# Nanobody variants against an Actinomycetes tRNA ribosyltransferase

The target is S-adenosylmethionine tRNA ribosyltransferase from Actinomycetes, possibly a single domain of it. Residues are numbered sequentially along each chain shown.

Target: MDRMEEMDRQLGLRLEKAIMSLLERRADTASICPSDAARAVYEGDDDGWRALMEPARRAAWRLVNDGEVEVTQGGRPVVETETRGPVRIRRARR

Starting nanobody: EVQLVESGGGLVRAGGSLRLSCAASLRTLSSVTVVIGWFRQDPGKEREFVAAIMLAVGLTSYPDSVKGRFTISKDNARNAVYLQMNNLKPEDTAVYYCAVDENYYSRSNEFDYWGQGTQVTVSS

Co-folded model of the target and the binder:
């Protein structure tokens, strides 16, 4: 049994919840950075939240796949396979 | 580049408790990424996972064999991690090691730094 698999799953869920909570408190057109979610879940007062950037990006893409958010660059929705560089996260439009 | 030293092992009767400590030196644990684990090994057996903590978020993991009896925790002020072992059984007898996986979030599959171990012996 993968000893780290459950821990990874819980981290992902915690980051997904952080993303949705941050967006819920904002206007429908507002966006956040993955670092906002990383900082929100991080237990520390240093820059160690940077280690959570990759998990935070993965959580955002899972939320895209669920139809909950969009990942953008320059205000335009992007797809995971074509994305390079900094991104923003916003609520999916309906 | 981090040195780990385990302590707190010893002889205890079944049903007893021990607290193991894993103290880090040369660097602070907060500067090292980010999963600390406890493992144990009986003579003639493979090393067994016992507990892990993600320092960044406080998430923990345990195998069923120790769940509910063992608790891993961190103490940033002392640059240390602890393993509280309650309701000990003779089957818990082993050398206990702590280890750091500094590349966990970068998809590391291995623990990079290991301590020398501390003996825990649980008598009937």
């Amino acid at each position: 049994m993968d000893r780290m698999e459950e821990m990874d799953r819980q981290l992902g869920l915690r980051l997904e919840k952080a993303i949705m909570s941050l967006l819920e408190r904002r206007a429908d057109t507002a966006s956040i950075c993955p670092s906002d979610a990383a900082r929100a879940v991080y237990e520390g007062d240093d820059d160690g939240w940077r280690a959570l950037m990759e998990p935070a990006r993965r959580a955002a893409w899972r939320l895209v796949n669920d139809g909950e958010v969009e990942v953008t660059q320059g205000g335009r929705p992007v797809v995971e396979t074509e994305t390079r560089g900094p991104v923003r996260i916003r609520r999916a439009r309906r | 580049e981090v040195q780990l030293v385990e302590s707190g092992g010893g002889l205890v009767r079944a049903g007893g408790s021990l607290r193991l400590s894993c103290a880090a030196s040369l660097r602070t644990l907060s500067s090292v990424t980010v999963v600390i684990g406890w493992f144990r090994q009986d003579p003639g057996k493979e090393r067994e996972f016992v507990a892990a903590i993600m320092l960044a978020v406080g998430l923990t993991s345990y195998p069923d064999s120790v769940k509910g009896r063992f608790t891993i925790s961190k103490d940033n002020a002392r640059n240390a991690v602890y393993l509280q072992m309650n309701n000990l059984k003779p089957e818990d007898t082993a050398v206990y090691y702590c280890a750091v996986d500094e590349n966990y979030y970068s998809r590391s599959n291995e623990f990079d730094y290991w301590g020398q171990g501390t003996q825990v012996t649980v008598s009937s």

All structures and binding changes here came from a computational model judging predicted interfaces; none was measured.

## CDR3 aromatics at Leu11 and Met4

The first variant combined two CDR3 replacements, Y105L and F111I. In the starting design, the parent here, Tyr105 lay against the target's Leu11, Ala51, Leu52 and Pro55, while Phe111 lay against its Met4. The predicted effect was neutral, so neither replacement was carried forward. Leu105 kept only Leu11, and Ile111 came no more than marginally near Met1. Tyr104 picked up Met7, while framework Phe39 lost Arg3. Both new side chains were still hydrophobic, which may have softened the loss of aromatic surface.

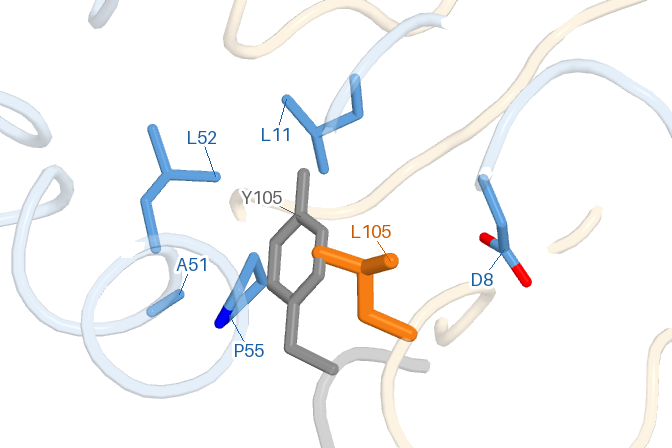
Close-up of Y105L in CDR3, with the old side chain in gray, the new one in orange and the target's Asp8, Leu11, Ala51, Leu52 and Pro55 in blue. The close-ups each come from a single predicted structure, whose polar contacts are dashed; the description keeps to bonds found in a majority of the models.

## The CDR2 edge near Met7

The next variant carried S61Y. Ser61, in CDR2, was a small residue resting on the target's Met7. The predicted effect was positive, and Tyr61 entered the parent. It now met Arg3 and Glu6 as well as Met7. Elsewhere, Arg107 formed a salt bridge with the target's Asp8, while Val35 lost Met4 and Phe39 lost Arg3. A likely reason is that tyrosine, with an aromatic ring and a polar hydroxyl, suited this mixed patch of charged and hydrophobic residues.

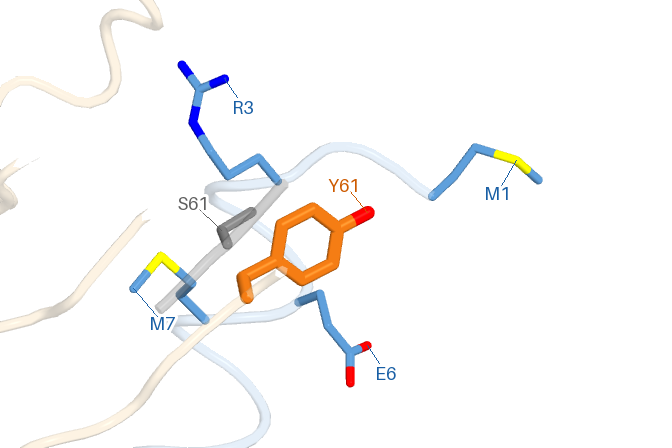
Close-up of S61Y in CDR2, with the target's Met1, Arg3, Glu6 and Met7.

Y61W then changed the same position, where Tyr61 was touching the target's Arg3, Glu6 and Met7. This time the predicted effect was negative, and Tyr61 stayed. Trp61 held on to Glu6 and Met7 but not Arg3, and framework Lys74 lost its packing against the target's Glu43. The bulkier tryptophan, lacking tyrosine's hydroxyl, was probably a poorer match for this patch.

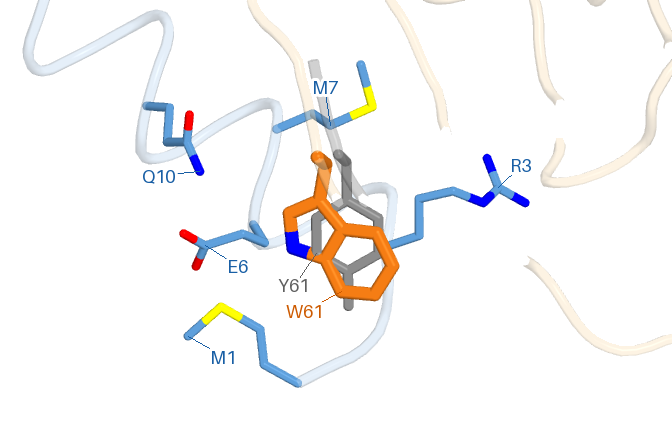
Close-up of Y61W in CDR2, with the target's Met1, Arg3, Glu6, Met7 and Gln10.

## CDR3 residue 105, CDR2 residue 53 and the loop ends

Y105L was next tested alone. In this parent, CDR3 residue Tyr105 rested mainly on the target's Pro55. The model again saw a neutral effect, and the parent kept its tyrosine. Leu105 moved its contact to Ala51, and neighboring Tyr104 no longer packed against Asp8. One hydrophobic contact had replaced another, which may be why little changed.

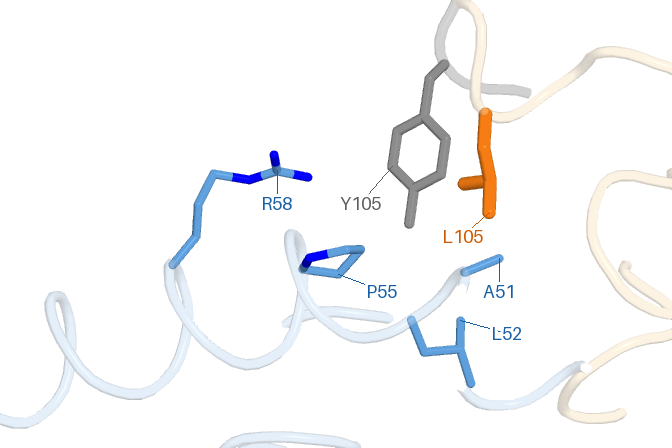
Close-up of Y105L in CDR3, with the target's Ala51, Leu52, Pro55 and Arg58.

I53D placed an acid in CDR2, where Ile53 had only marginal contact with the target's Met7. The predicted effect was strongly negative, and the replacement was dropped. Asp53 stayed equally marginal to Met7, but nearby contacts thinned: Val57 lost Leu52, Leu59 lost Arg14 and Lys74 lost Glu43. A negative charge beside hydrophobic Met7 is a plausible cause, though the contacts only partly account for so large a drop.

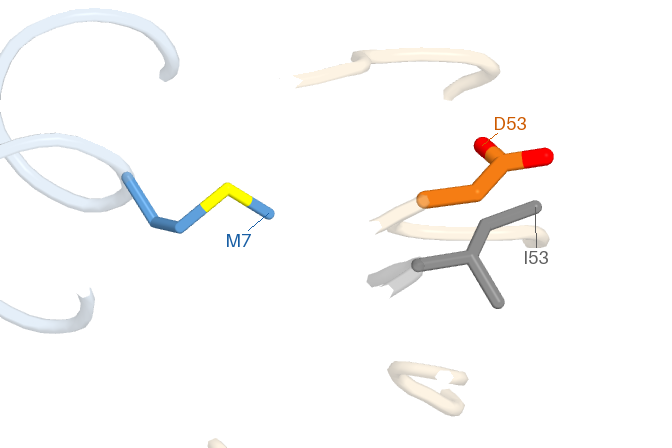
Close-up of I53D in CDR2, with the target's Met7.

The following variant joined S31R in CDR1 to N109T in CDR3. Ser31 sat at the margin of the target's Asp46, and Asn109 lay against its Met4. Together they had a neutral predicted effect, so both original residues remained. Arg31 hovered near Tyr42, Asp46 and Gly48 without firm contact, and Thr109 kept Met4. Tyr104 and Arg107 both lost their polar contacts with Asp8, so the contacts alone do not explain the unchanged result.

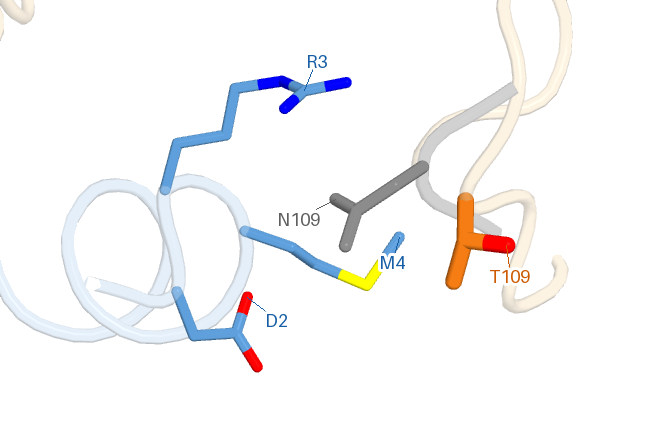
Close-up of N109T in CDR3, with the target's Asp2, Arg3 and Met4.

## CDR2 and CDR3 around Leu11

L59I in CDR2 and Y105F in CDR3 came as a pair. Leu59 packed against the target's Gln10, Leu11 and Arg14, while Tyr105 lay on Pro55. The predicted effect was positive, and both replacements joined the parent. Ile59 reached Met7, Gln10 and Leu11; Phe105 covered Leu11, Ala51, Leu52 and Pro55. Tyr61 also gained a side-chain hydrogen bond to the backbone of Met1, although the salt bridge from Arg107 to Asp8 was lost. Phenylalanine, without a hydroxyl, plausibly suited that nonpolar surface, but the pair does not show which replacement mattered.

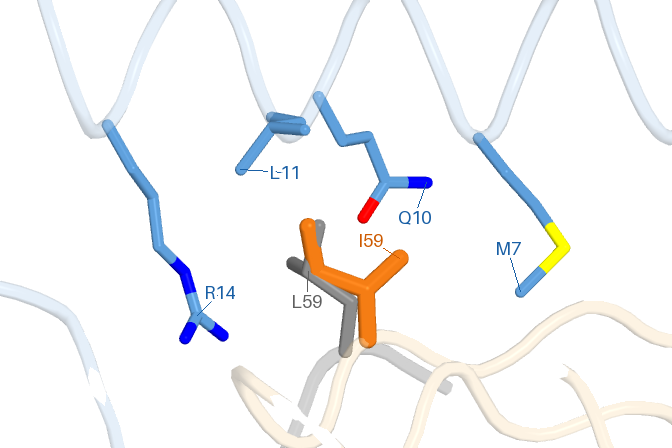
Close-up of L59I in CDR2, with the target's Met7, Gln10, Leu11 and Arg14.

S30A followed in CDR1. Ser30 met the target through its backbone, which hydrogen-bonded to Tyr42. The predicted effect was neutral, and serine stayed. Ala30 made the same backbone bond, and Lys74 regained its packing on Glu43. Since the bond did not depend on the serine side chain, trimming it probably cost little.

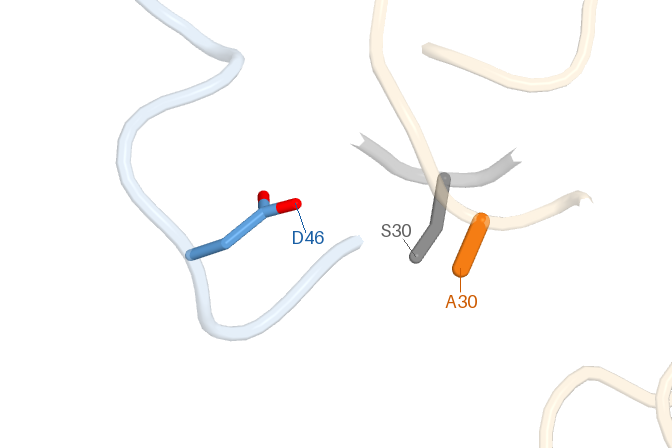
Close-up of S30A in CDR1, with the target's Asp46.

S108R tested a long, positively charged side chain in CDR3, where Ser108 was only at the fringe of the target's Met4. Here too the predicted effect was neutral, and the parent was unchanged. Arg108 found no steady partner on the target. Lys74 did gain packing against Glu43 and a bond to its backbone. A side chain pointing at no particular target residue could be expected to matter little.

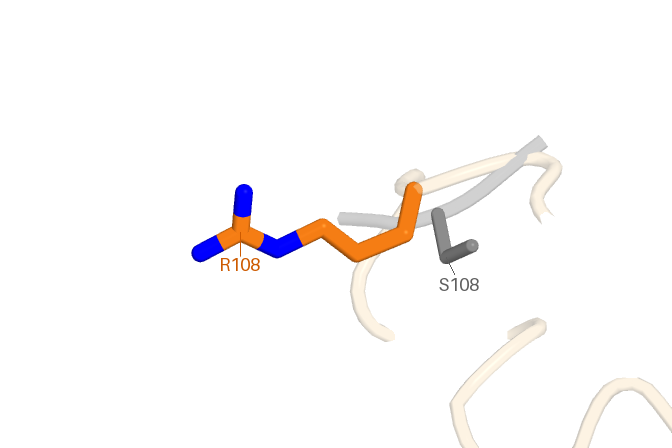
Close-up of S108R in CDR3, with no target residue near enough to be drawn.

## CDR1 and CDR2 facing Met7 and Ala51

Three replacements came together next: V32G in CDR1, and M54L and Y61S in CDR2. Val32 had no steady contact with the target. Met54 packed on Met7 and Leu11, and Tyr61 touched Arg3, Glu6 and Met7 while bonding to the backbone of Met1. The predicted effect was positive, and all three were carried forward, returning position 61 to its original serine. Gly32 came to the margin of Tyr42, Gly48 and Ala51, Leu54 had looser contact with Met7 and Leu11, and Ser61 kept only Met7. Thr60 gained a backbone hydrogen bond to Gln10, while Tyr104 gained Met7 and a bond to the backbone of Asp8. These contacts changed in both directions, and they do not reveal which replacement helped.

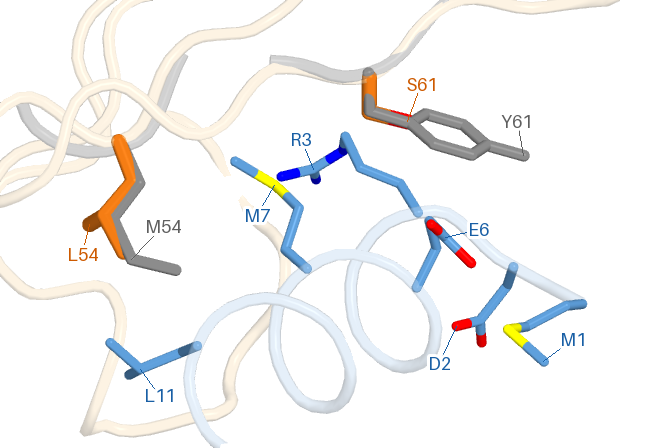
Close-up of Y61S and M54L in CDR2, with the target's Met1, Asp2, Arg3, Glu6, Met7 and Leu11.

## CDR3 from its base to Tyr104

D101L swapped an acid for a hydrophobic residue near the start of CDR3, where Asp101 had no steady contact with the target. The predicted effect was neutral, and aspartate remained. Leu101 also stayed out of contact, while Phe111 lost its packing on the target's Arg3. The position's distance from the target is the likeliest reason for the flat result.

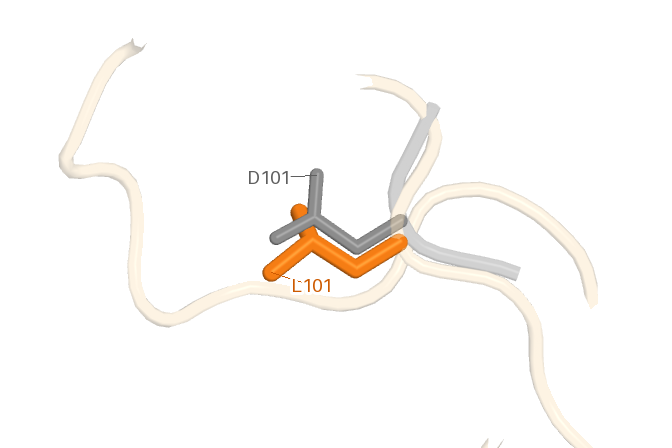
Close-up of D101L in CDR3, with no target residue near enough to be drawn.

The next variant held G32A in CDR1 with E102L and Y104F in CDR3. Gly32 was at the margin of the target's Tyr42, Gly48 and Ala51, and Glu102 had no steady contact. Tyr104 packed against Met4, Met7 and Asp8, with hydrogen bonds to the backbones of Met4 and Asp8 and to the Asp8 side chain. As a set they had a neutral predicted effect, and none was kept. Ala32 settled on Gly48, Leu102 remained out of contact, and Phe104 kept all three packing contacts without the hydrogen bonds. The preserved aromatic packing may have offset the lost polar bonds.

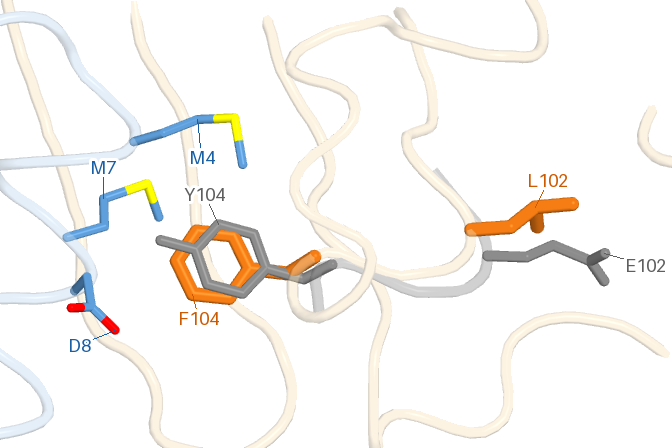
Close-up of Y104F and E102L in CDR3, with the target's Met4, Met7 and Asp8.

## Glu43 and the residues behind the contact surface

G58D put a negative charge in CDR2, where Gly58 sat at the margin of the target's Glu43. The predicted effect was negative, and glycine stayed. Asp58 lay close to Glu43, so repulsion between two like charges is the natural inference.

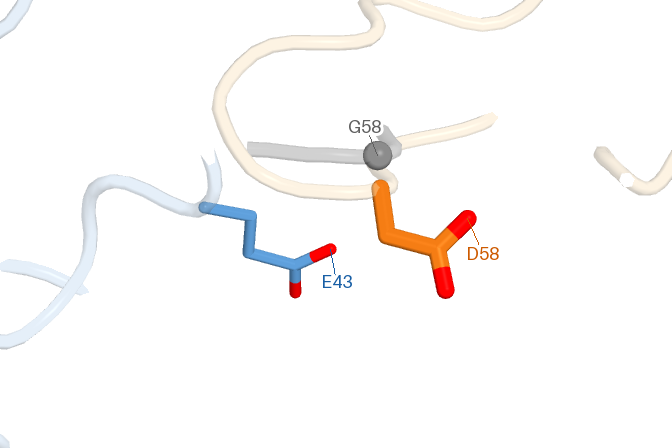
Close-up of G58D in CDR2, with the target's Glu43.

E102L was then tried alone. Glu102, in CDR3, had no steady contact with the target. The predicted effect was neutral, leaving the parent as it was. Leu102 made no steady contact either, which fits a position with little direct role at the interface.

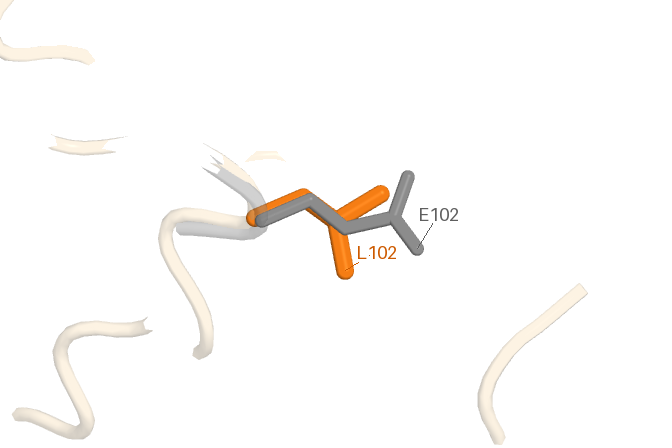
Close-up of E102L in CDR3, with no target residue near enough to be drawn.

L29F enlarged a hydrophobic side chain in CDR1. Leu29, too, was out of steady contact with the target. Once more the predicted effect was neutral, and leucine remained. Phe29 gained no target contact, so its extra size probably had nothing on the target to act on.

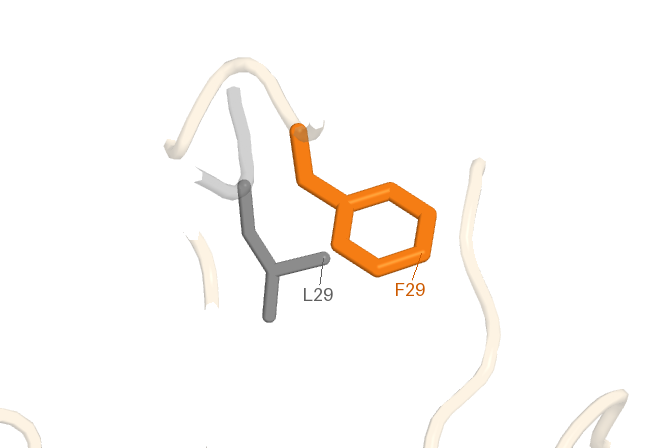
Close-up of L29F in CDR1, with no target residue near enough to be drawn.

## Met4, Met7 and Asp8 beneath the loops

Another triple variant joined L54G in CDR2 to Y104F and R107G in CDR3. Leu54 sat lightly against the target's Met7 and Leu11. Tyr104 packed on Met4, Met7 and Asp8 and hydrogen-bonded around Met4 and Asp8, while Arg107 packed on Met4 and formed a salt bridge with Asp8. The predicted effect was strongly negative, and all three were rejected. Gly54 kept only marginal contact with Met7, Phe104 retained Met4 and Met7, and Gly107 had no steady contact. Phe105 also lost Ala51, and Asn109 lost its hydrogen bond to Arg3. Removing two side chains outright, one of them charged, probably contributed, but the variant cannot divide the blame.

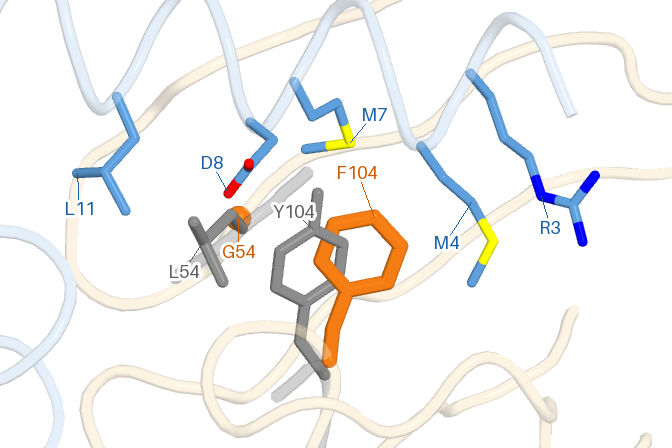
Close-up of Y104F in CDR3 and L54G in CDR2, with the target's Arg3, Met4, Met7, Asp8 and Leu11.

T33S made a small change in CDR1, where Thr33 was just within reach of the target's Ala51. The predicted effect was neutral, and threonine stayed. Ser33 kept the same slight contact. Ser31 gained Tyr42 and Ile59 gained Arg14, but Tyr104 lost Met7 and its bond to the Asp8 backbone, and Asn109 lost its bond to Arg3. Serine and threonine are similar in size and polarity, which may explain the flat result.

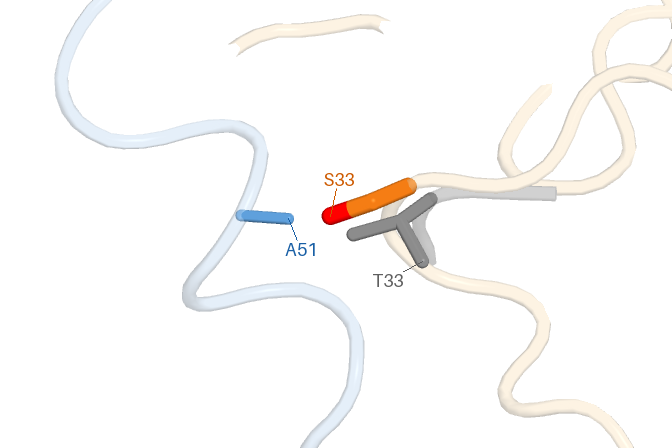
Close-up of T33S in CDR1, with the target's Ala51.

V34A in CDR1 was paired with Y104F in CDR3. Val34 had no steady contact with the target; Tyr104 packed on Met4, Met7 and Asp8 and made its hydrogen bonds around Met4 and Asp8. The predicted effect was positive, and both replacements entered the parent. Ala34 stayed out of contact, and Phe104 kept its packing without the hydrogen bonds. Lys74 and Asn76, both framework residues, gained side-chain bonds to the backbone of Glu43, though Arg107 now lay near the like-charged Arg58. Those new bonds may have helped, but the gain cannot be assigned to either replacement.

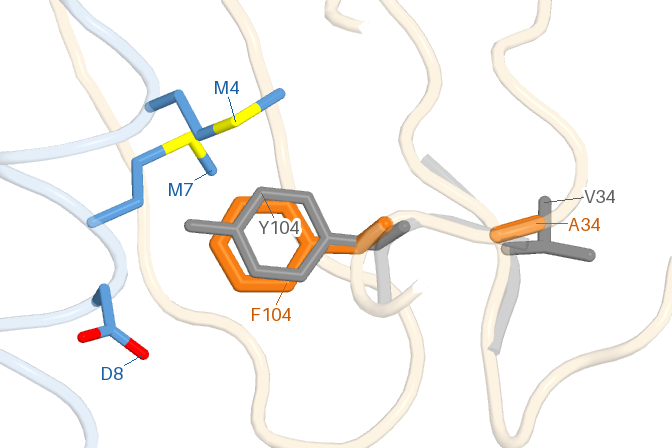
Close-up of Y104F in CDR3 and V34A in CDR1, with the target's Met4, Met7 and Asp8.

## The resulting nanobody

This last variant was the overall best, with a large positive predicted effect relative to the starting design. It differs from that design by V32G, V34A, M54L, L59I, Y104F and Y105F.

Final nanobody: EVQLVESGGGLVRAGGSLRLSCAASLRTLSSGTAVIGWFRQDPGKEREFVAAILLAVGITSYPDSVKGRFTISKDNARNAVYLQMNNLKPEDTAVYYCAVDENFFSRSNEFDYWGQGTQVTVSS

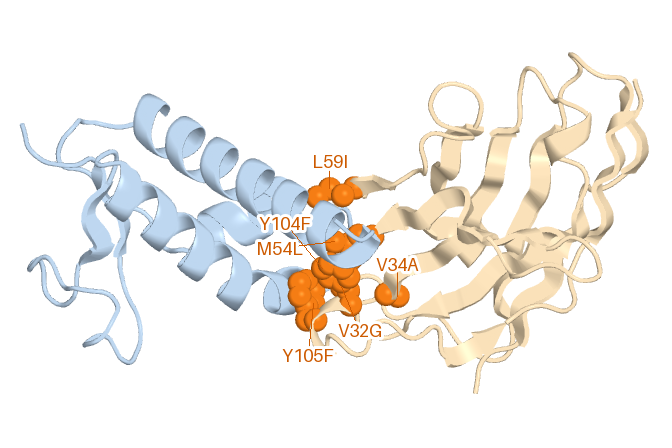
The whole final complex, with the target in pale blue, the nanobody in pale orange and the side chains that differ from the start as orange spheres.

## What this target wants from a binder

The predictions favor a hydrophobic center. Phe105 covers the target's Leu11, Ala51, Leu52 and Pro55, and Val57 and Ile59 flank it around Leu11. Position 105 tolerated leucine; phenylalanine arrived in a positive variant, but alongside L59I. Position 104 favors an aromatic ring over Met4 and Met7. Its tyrosine hydroxyl looks dispensable, although Y104F was never tested alone.

Charge should complement the target. Lys74 faces Glu43, and Arg107 faces Asp8. Losing Arg107 coincided with a large predicted loss, but two other replacements were present, and some variants held up without that salt bridge. Adding acids at positions 53 and 58 was unfavorable in single replacements, making them the clearest changes to avoid.

Position 61 depends on its surroundings: tyrosine helped early, tryptophan hurt, and serine returned within a positive triple. At position 54, a modest hydrophobic side chain is the safer choice, since glycine appeared only in the strongly negative triple. Backbone bonds from Ala56 to Glu43 and Val57 to Arg14 deserve preserving, so the predictions favor keeping CDR2's shape.

Positions 29, 30, 33, 101, 102 and 108 each tolerated the single replacement tried there. They offer room for other design needs, but little predicted leverage on binding.